# Nanobody variants against phenyloxazoline synthase MbtB

Target sequence, from MbtB of Actinomycetes: MDKSPNPTEQDLRETLAPLLGIDPAEIDPDANLVVLGLSSLEIMRLISRWRKSGVPAQFDALVAAPTLNGWIAHFAAVTGAPAVESGTGR

Starting nanobody (VHH): EVQLVESGGGLVQPGGSLTLSCAASGFTFSIFPRAWYRQAPGKKRELVAGIYSSGYTVYMDSVKGRFTISRDNAKNSVYLQMNSLRAEDTAVYYCAALNSSNPFNDYWGQGTLVTVSS

Predicted starting complex, target first:
């Protein structure tokens, strides 16, 4: 099955919201996640998880554009998958 | 009992070098990401350098080109070579092993003090 390993925007929102202590829907997709409180420790641990699932995320790239949109673009760049994923299930 | 023990800290002049070591016992961390963090007085603890089991390394911008992280899985150890030290590098340095299987339980050492002063 040719499913993209890349997190969707909704996947990122659900992963990041508990780390930031806010509602997933309240994360502005262009807001700086580090300013919102995401720590380097959390980023390093997320990279470990994503790399194990086939997304070789790069720390420097993530902190250079630390937004939902920036991270989605980075995942597409490192895996060659499309940057945008339409809604899939209901 | 799982322990991470840092060593190699001390007083050094600006421009000098130190090598920090972190030996782990009670568990084998060969597949864990390892990291060095530091905390200066009145500041938050911050990432200095990290190394993944794959050999992928990360560095904060202010230490790039001056610090090198390495690991020796046979010795269950991680190292930080610090060159061209500056007063701003003064901090307590902590080593870590990041537990991706249980994200609520990372492993940390007790820290080793590095003081850079003339």
């Amino acid at each position: 099955m040719d499913k993209s390993p890349n997190p969707t925007e909704q996947d990122l929102r659900e992963t990041l919201a508990p780390l930031l202590g806010i509602d997933p829907a309240e994360i502005d997709p262009d807001a700086n996640l580090v300013v919102l409180g995401l720590s380097s420790l959390e980023i390093m641990r997320l990279i470990s998880r994503w790399r194990k699932s086939g997304v070789p995320a790069q720390f420097d790239a993530l902190v250079a554009a630390p937004t939902l949109n920036g991270w989605i673009a980075h995942f597409a760049a490192v895996t060659g998958a499309p940057a945008v994923e339409s809604g899939t299930g209901r | 009992e799982v322990q991470l023990v840092e060593s190699g800290g001390g007083l050094v002049q600006p421009g000098g070098s130190l090598t920090l070591s972190c030996a782990a016992s009670g568990f084998t961390f060969s597949i864990f990401p390892r990291a060095w963090y530091r905390q200066a007085p009145g500041k938050k603890r911050e990432l200095v350098a990290g190394i993944y089991s794959s050999g992928y390394t990360v560095y904060m911008d202010s230490v790039k080109g001056r610090f090198t992280i390495s690991r020796d899985n046979a010795k269950n150890s991680v190292y930080l070579q610090m060159n061209s030290l500056r007063a701003e590098d003064t901090a307590v340095y902590y080593c870590a092993a990041l537990n991706s299987s249980n994200p609520f339980n990372d492993y940390w050492g007790q820290g080793t003090l590095v003081t850079v002063s003339s």

The site was a mostly helical surface of the target, with hydrophobic L41, M44, I47 and F59 beside basic R45, R49, R51 and K52. The nanobody met it with all three CDRs and several framework residues. Numbering runs sequentially along each chain and follows no antibody scheme.

All structures and outcomes here were computed rather than measured, and real binding may differ. Each mutant was built on and compared with the reference, the best design up to that point.

## Y56->G

Binder Y56, in CDR2, lay against target R51 and Q58 and hydrogen-bonded to the backbone of F59. When introduced into the starting binder, Y56->G severely impaired predicted binding.

The mutant could not be placed reliably on the target. Glycine has neither a ring nor a hydroxyl, so it probably gave up both the packing and the hydrogen bond. The starting design remained the reference.

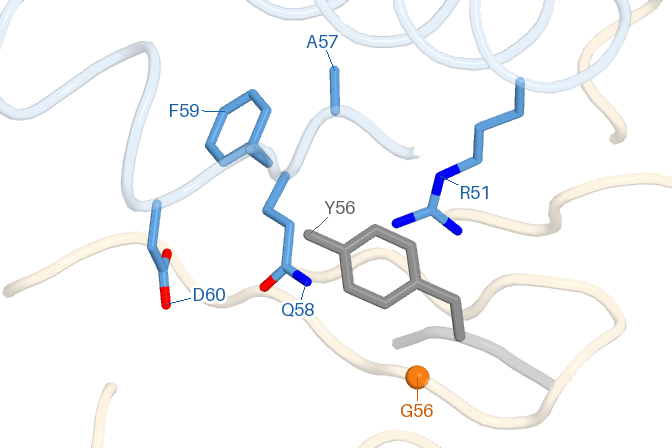
Y56->G beside target R51, A57, Q58, F59 and D60, with the old side chain gray, the new one orange and target residues blue. These views use one predicted model apiece and draw its polar contacts as dashes; the text counts only contacts that most of the models share.

## S53->D

Binder S53, in CDR2, had no consistent contact with the target. When we introduced S53->D, we saw tighter predicted binding.

D53 formed a salt bridge with target K52. In CDR1, the backbone of I31 gained a hydrogen bond to the same lysine, and P33 settled against target S48. The added charge likely helped seat both loops on the basic helix. The change was carried forward.

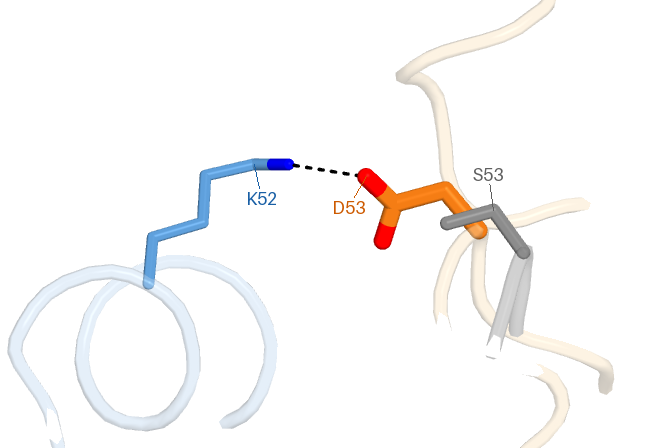
S53->D shown with target K52.

## V58->W

Binder V58, in CDR2, rested against target F59. According to the prediction, V58->W made the binder far worse at holding the target.

No dependable model of the complex emerged. Tryptophan is also hydrophobic, but its indole was probably too large for the space valine occupied. V58 was retained.

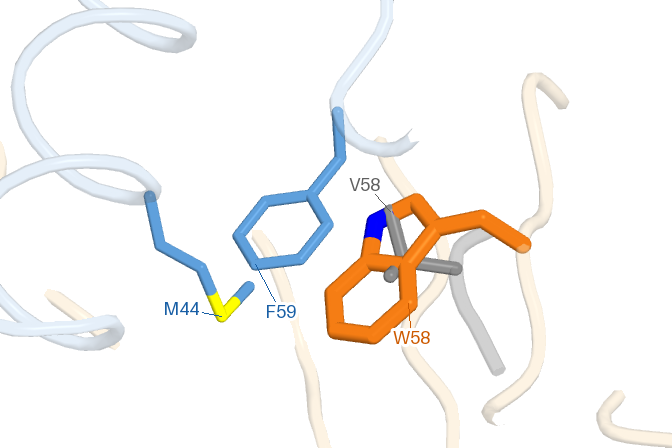
V58->W shown with target M44 and F59.

## S100->D

Binder S100, in CDR3, only grazed target R45, S48 and R49. Computationally, the binder carrying S100->D bound favorably compared with the reference.

D100 sat against target S48, hydrogen-bonded to it and formed a salt bridge with K52. A short acidic side chain appeared well suited to a spot offering both a hydroxyl and a positive charge. The reference now carried S53->D/S100->D.

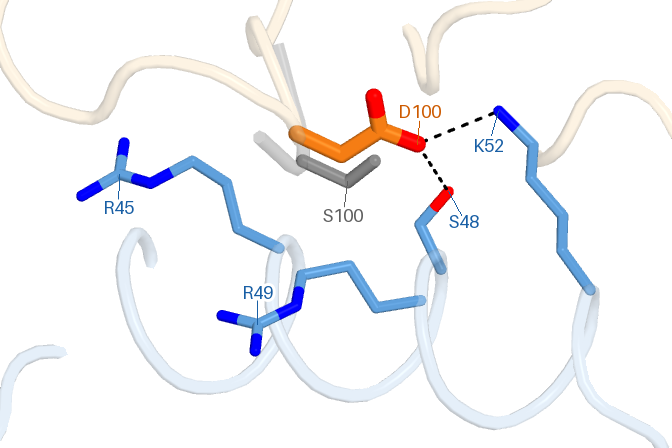
S100->D shown with target R45, S48, R49 and K52.

## P103->Y

In this reference, CDR3 residue P103 made only light contact with target R45. The P103->Y mutant was predicted to engage the target about as strongly as the reference did.

Y103 reached target L19, R45 and R49 and hydrogen-bonded to R49. The contacts did not explain why this brought no gain, and proline stayed.

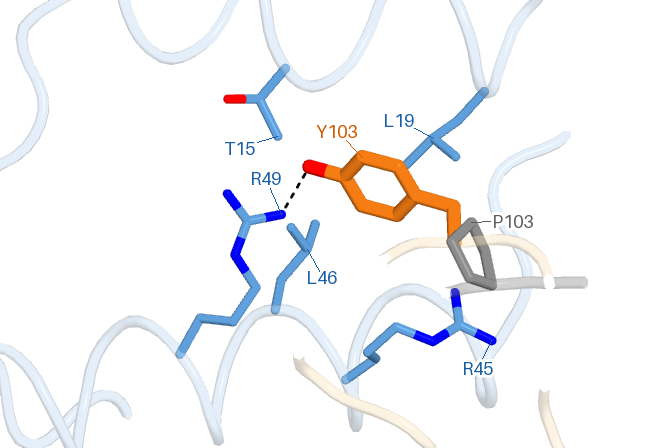
P103->Y shown with target T15, L19, R45, L46 and R49.

## D106->Y

The D106->Y change replaced a CDR3 aspartate that formed a salt bridge with target R45. Relative to the reference, predicted affinity was sharply lowered.

The mutant's position on the target was uncertain. Losing the charge pair was a plausible cause, although the bulk of tyrosine could also have interfered. D106 was kept.

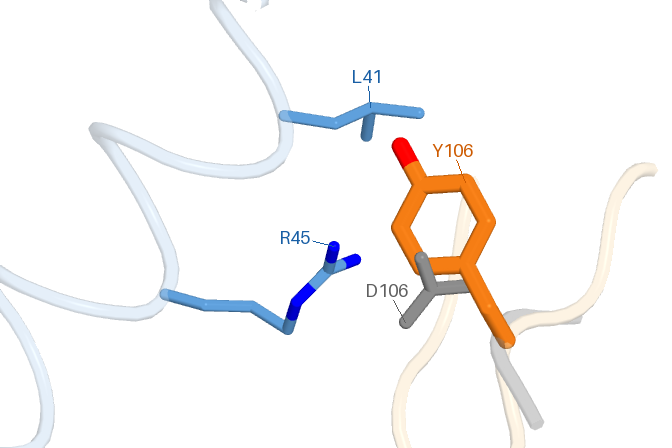
D106->Y laid onto the earlier design's pose, with target L41 and R45.

## P103->W

Binder P103, which brushed target R45, was changed to tryptophan. In this binder, P103->W had essentially no effect on predicted binding.

W103 found no lasting partner on the target. Together with the tyrosine result, this suggested that the position could accommodate a large ring but contributed little. The reference was unchanged.

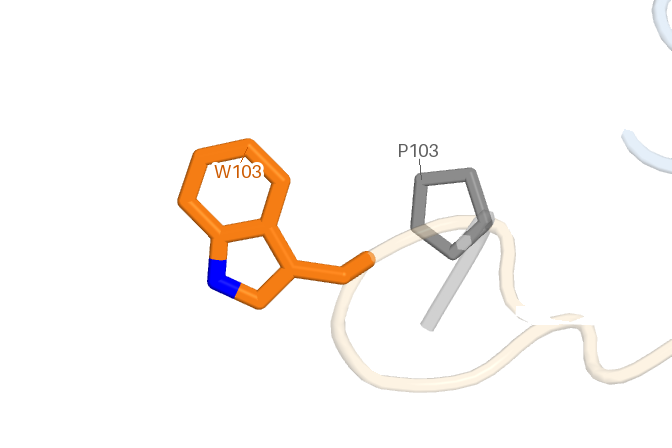
P103->W with the old binder laid onto the new pose and no target residue near enough to draw.

## Y56->G on the S53->D/S100->D background

With both aspartates present, binder Y56 still contacted target R51 and Q58 and bonded to the F59 backbone. Introducing Y56->G here gave much looser predicted binding.

G56 made no sustained contact. Binder Y52 now lay against target R51 but lost its hydrogen bond to the M44 backbone, and binder A35 also lost contact with M44. Y56 therefore seemed to help position its neighbors, a role the added charges could not replace. The change was dropped.

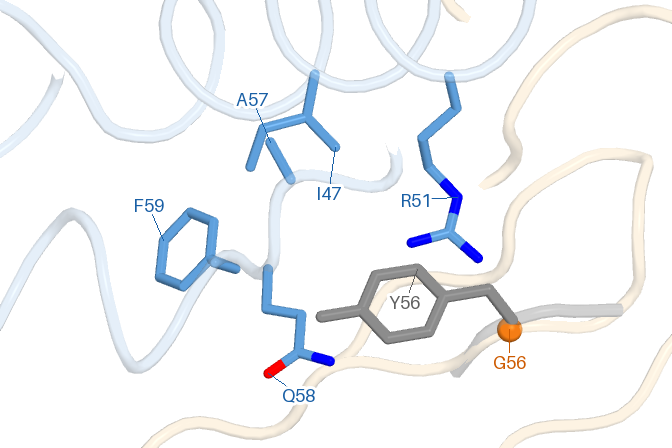
Y56->G shown with target I47, R51, A57, Q58 and F59.

## Y52->N

Binder Y52, in CDR2, covered target M44, I47 and S48 and hydrogen-bonded to the M44 backbone. According to the prediction, Y52->N left the binder much less able to hold the target.

No reliable binding arrangement was found. Asparagine can form hydrogen bonds, but it was probably too short and polar to cover the helix as the ring had. Y52 stayed.

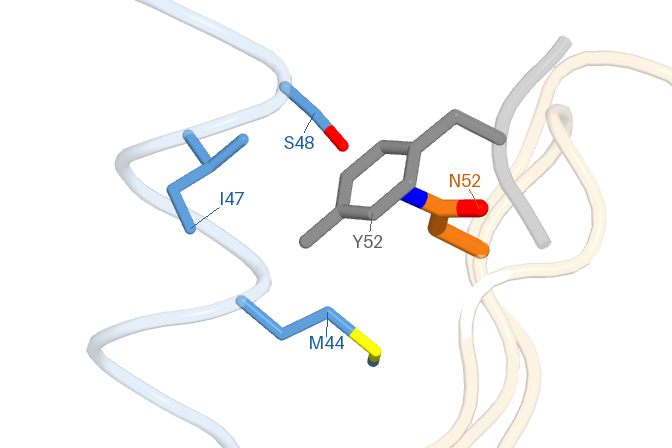
Y52->N shown with target M44, I47 and S48.

## Y56->F

Y56->F removed only the hydroxyl from the binder tyrosine that contacted target R51, Q58 and the F59 backbone. Computationally, this mutant bound very unfavorably compared with the reference.

The complex could not be modelled with confidence. Since the ring alone was insufficient, the hydroxyl and its presumed bond to the target F59 backbone were likely central to this position. Tyrosine was retained.

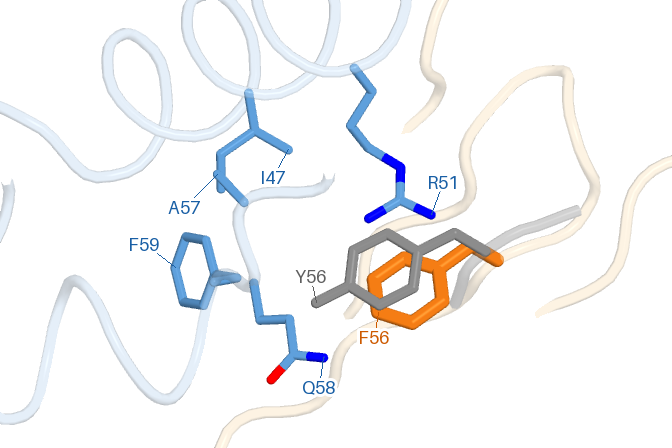
Y56->F shown with target I47, R51, A57, Q58 and F59.

## G50->Y

Binder G50, in CDR2, lay just within reach of target M44. The G50->Y mutant was predicted to engage the target far less strongly than the reference did.

Its placement was unreliable. Binder A35, L47, Y52 and L98 already surrounded target M44, so there was probably no room for another ring. Glycine was kept.

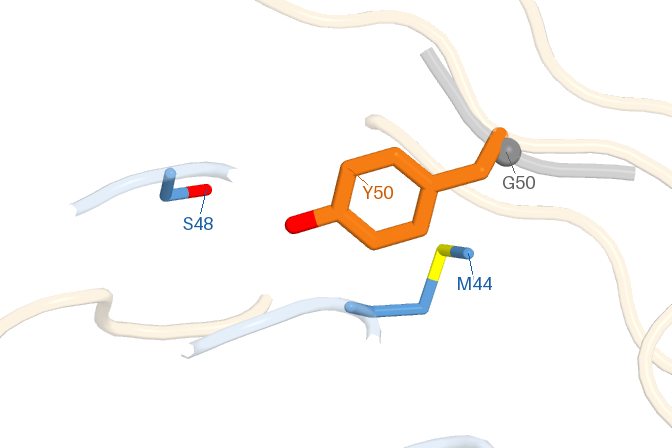
G50->Y shown with target M44 and S48.

## D53->N

D53->N neutralized the CDR2 aspartate, which in this reference made only marginal contact with target K52. Relative to the reference, predicted affinity was lowered.

N53 had no persistent contact. Asparagine is close to aspartate in size, and serine had also ranked lower, so charge was the likely advantage. Electrostatic attraction can act even without a close salt bridge. D53 stayed.

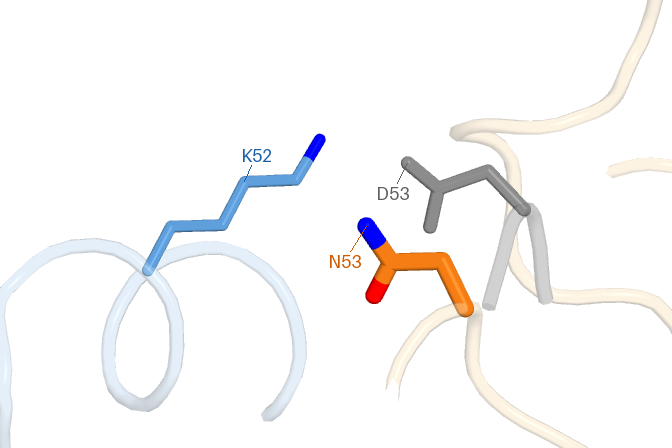
D53->N shown with target K52.

## Y56->R

Binder Y56, set against target R51 and Q58 and bonded to the F59 backbone, was changed to arginine. When introduced, Y56->R greatly impaired predicted binding.

There was no trustworthy structure to inspect. Arginine can donate hydrogen bonds, but it lacks tyrosine's rigid shape and may have been repelled by target R51. The change was not kept.

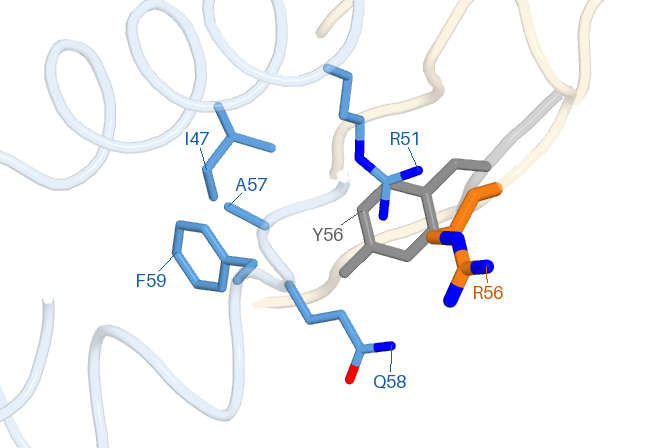
Y56->R shown with target I47, R51, A57, Q58 and F59.

## Y56->T

Y56->T put a short hydroxyl-bearing side chain where the binder's tyrosine spanned target R51, Q58 and F59. With this change, we saw far looser binding in the prediction.

T56 only skimmed target R51. As with glycine, binder A35 lost contact with target M44, and binder Y52 lost its bond to the M44 backbone. A hydroxyl apparently needed the ring's reach to be useful here. Y56 remained.

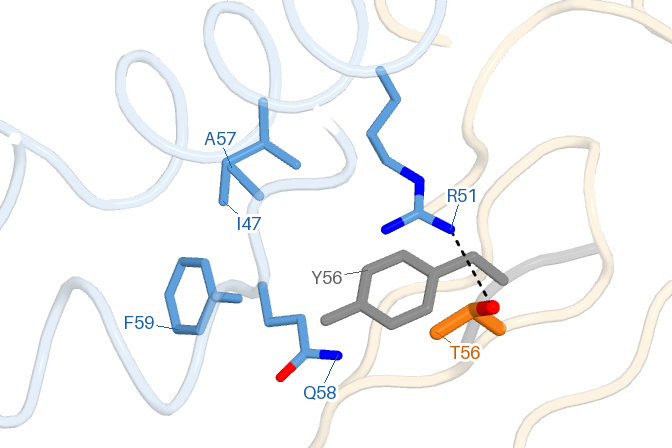
Y56->T shown with target I47, R51, A57, Q58 and F59.

## D100->M

Binder D100, in CDR3, held target S48 through packing and a hydrogen bond, and K52 through a salt bridge. According to the prediction, D100->M made the binder far worse at holding the target.

M100 lay against target R45 and S48 but made neither polar interaction. Binder I31 and P33 also lost their respective contacts with target K52 and S48. Nonpolar contact seemed a poor substitute for the carboxylate, which was retained.

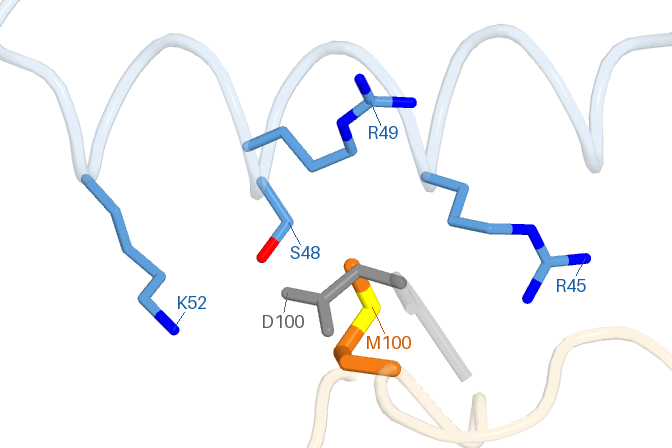
D100->M shown with target R45, S48, R49 and K52.

## P103->V

Binder P103, in glancing contact with target R45, was changed to valine. Computationally, the binder carrying P103->V bound comparably to the reference.

V103 made no regular contact. Proline, tyrosine, tryptophan and valine all ranked alike, suggesting that neither size nor proline's rigidity mattered much here. The reference kept P103.

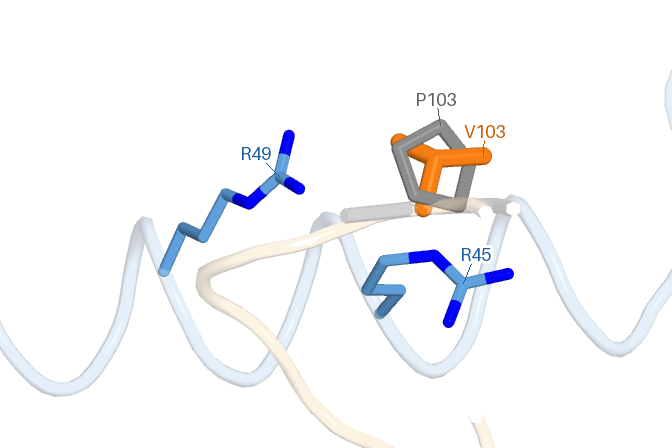
P103->V shown with target R45 and R49.

## S54->D

Binder S54, in CDR2, made slight contact with target R51. The S54->D mutant was predicted to engage the target more strongly than the reference did.

D54 formed a salt bridge with target R51, and binder Y52 gained contact with the same arginine. The carboxylate may have held that flexible side chain where the ring could meet it. The change joined S53->D/S100->D in the reference.

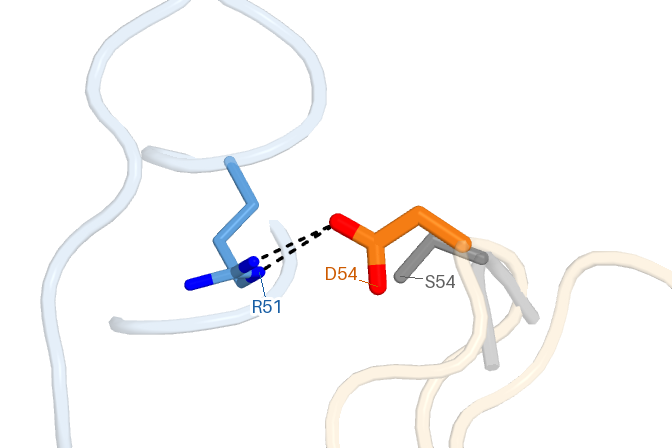
S54->D shown with target R51.

## F104->D

F104->D replaced a CDR3 phenylalanine that had no stable contact with the target. Relative to the reference, predicted affinity was neither appreciably raised nor lowered.

D104 was similarly unengaged. Extra negative charge appeared to offer little without a basic partner in reach. The change was not carried forward.

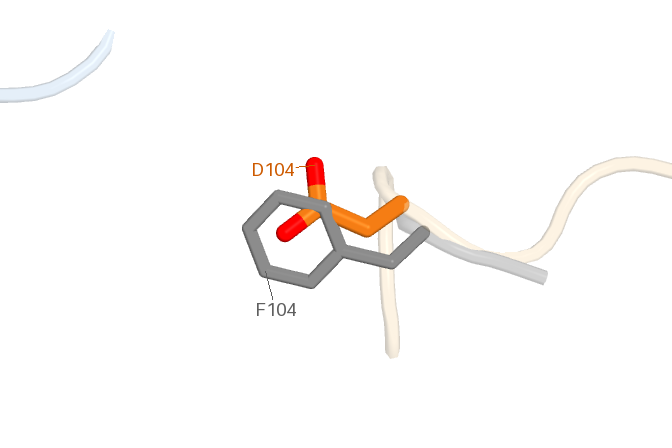
F104->D, with no target residue near enough to draw.

## L98->E

Binder L98, in CDR3, nestled against target L41, M44 and R45. When introduced into this binder, L98->E strongly impaired predicted binding.

E98 exchanged that packing for a hydrogen bond to target S48. Binder D100 lost its own bond to S48, and binder I31 and P33 lost their contacts with target K52 and S48. Binder R34 came close to the like-charged target K52.

New contacts from the binder's P103 backbone to target R45, and from binder F104 to target L19, did not compensate. A charge on the hydrophobic patch probably disturbed the surrounding interface. L98 was kept.

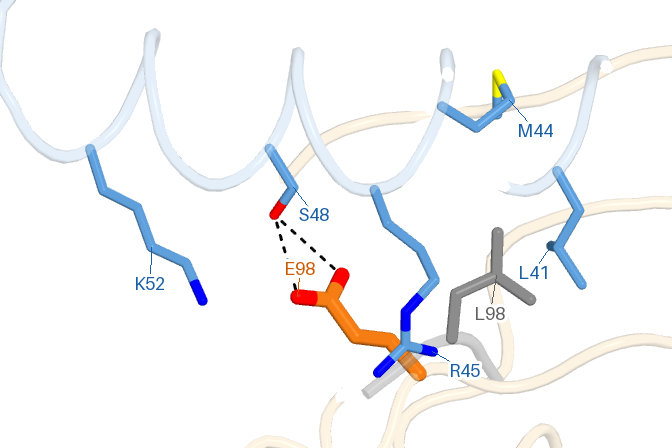
L98->E shown with target L41, M44, R45, S48 and K52.

## S53->D/S54->D/S100->D

The best design of the series carried S53->D/S54->D/S100->D. It ranked far above the start in predicted binding, and its interface was modelled with confidence.

Final sequence: EVQLVESGGGLVQPGGSLTLSCAASGFTFSIFPRAWYRQAPGKKRELVAGIYDDGYTVYMDSVKGRFTISRDNAKNSVYLQMNSLRAEDTAVYYCAALNDSNPFNDYWGQGTLVTVSS

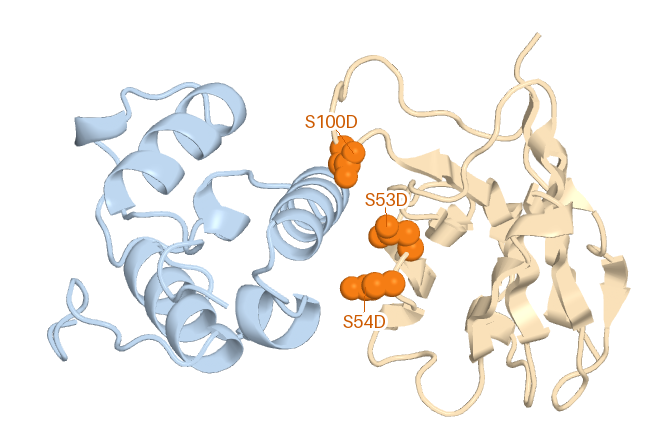
The whole final complex, with the target pale blue, the binder pale orange and the side chains of S53->D/S54->D/S100->D as orange spheres.

## What this target wants from a binder

The predictions favored a closely fitted hydrophobic center. Binder L98 covered target L41 and M44, V58 met target F59, and G50 apparently left room for M44. Binder A35, Y37, L47 and W108 also lined this patch, and K64 paired with target D60, but these residues were never varied.

Tyrosine was favored at binder positions 52 and 56, where it combined ring packing with a hydrogen bond to the target backbone. At 56, even phenylalanine fell far short.

Around that center, the predictions favored aspartates facing the target's basic residues: binder D53 and D100 near K52, D54 at R51 and D106 at R45. The changes tried at binder positions 103 and 104 made little difference, even when they added contacts or charge.

The predictions argued against large rings at binder positions 50 and 58, replacing either of the two tyrosines, removing the acids at 53, 100 or 106, and placing an acid at 98, where the target presented a hydrophobic surface.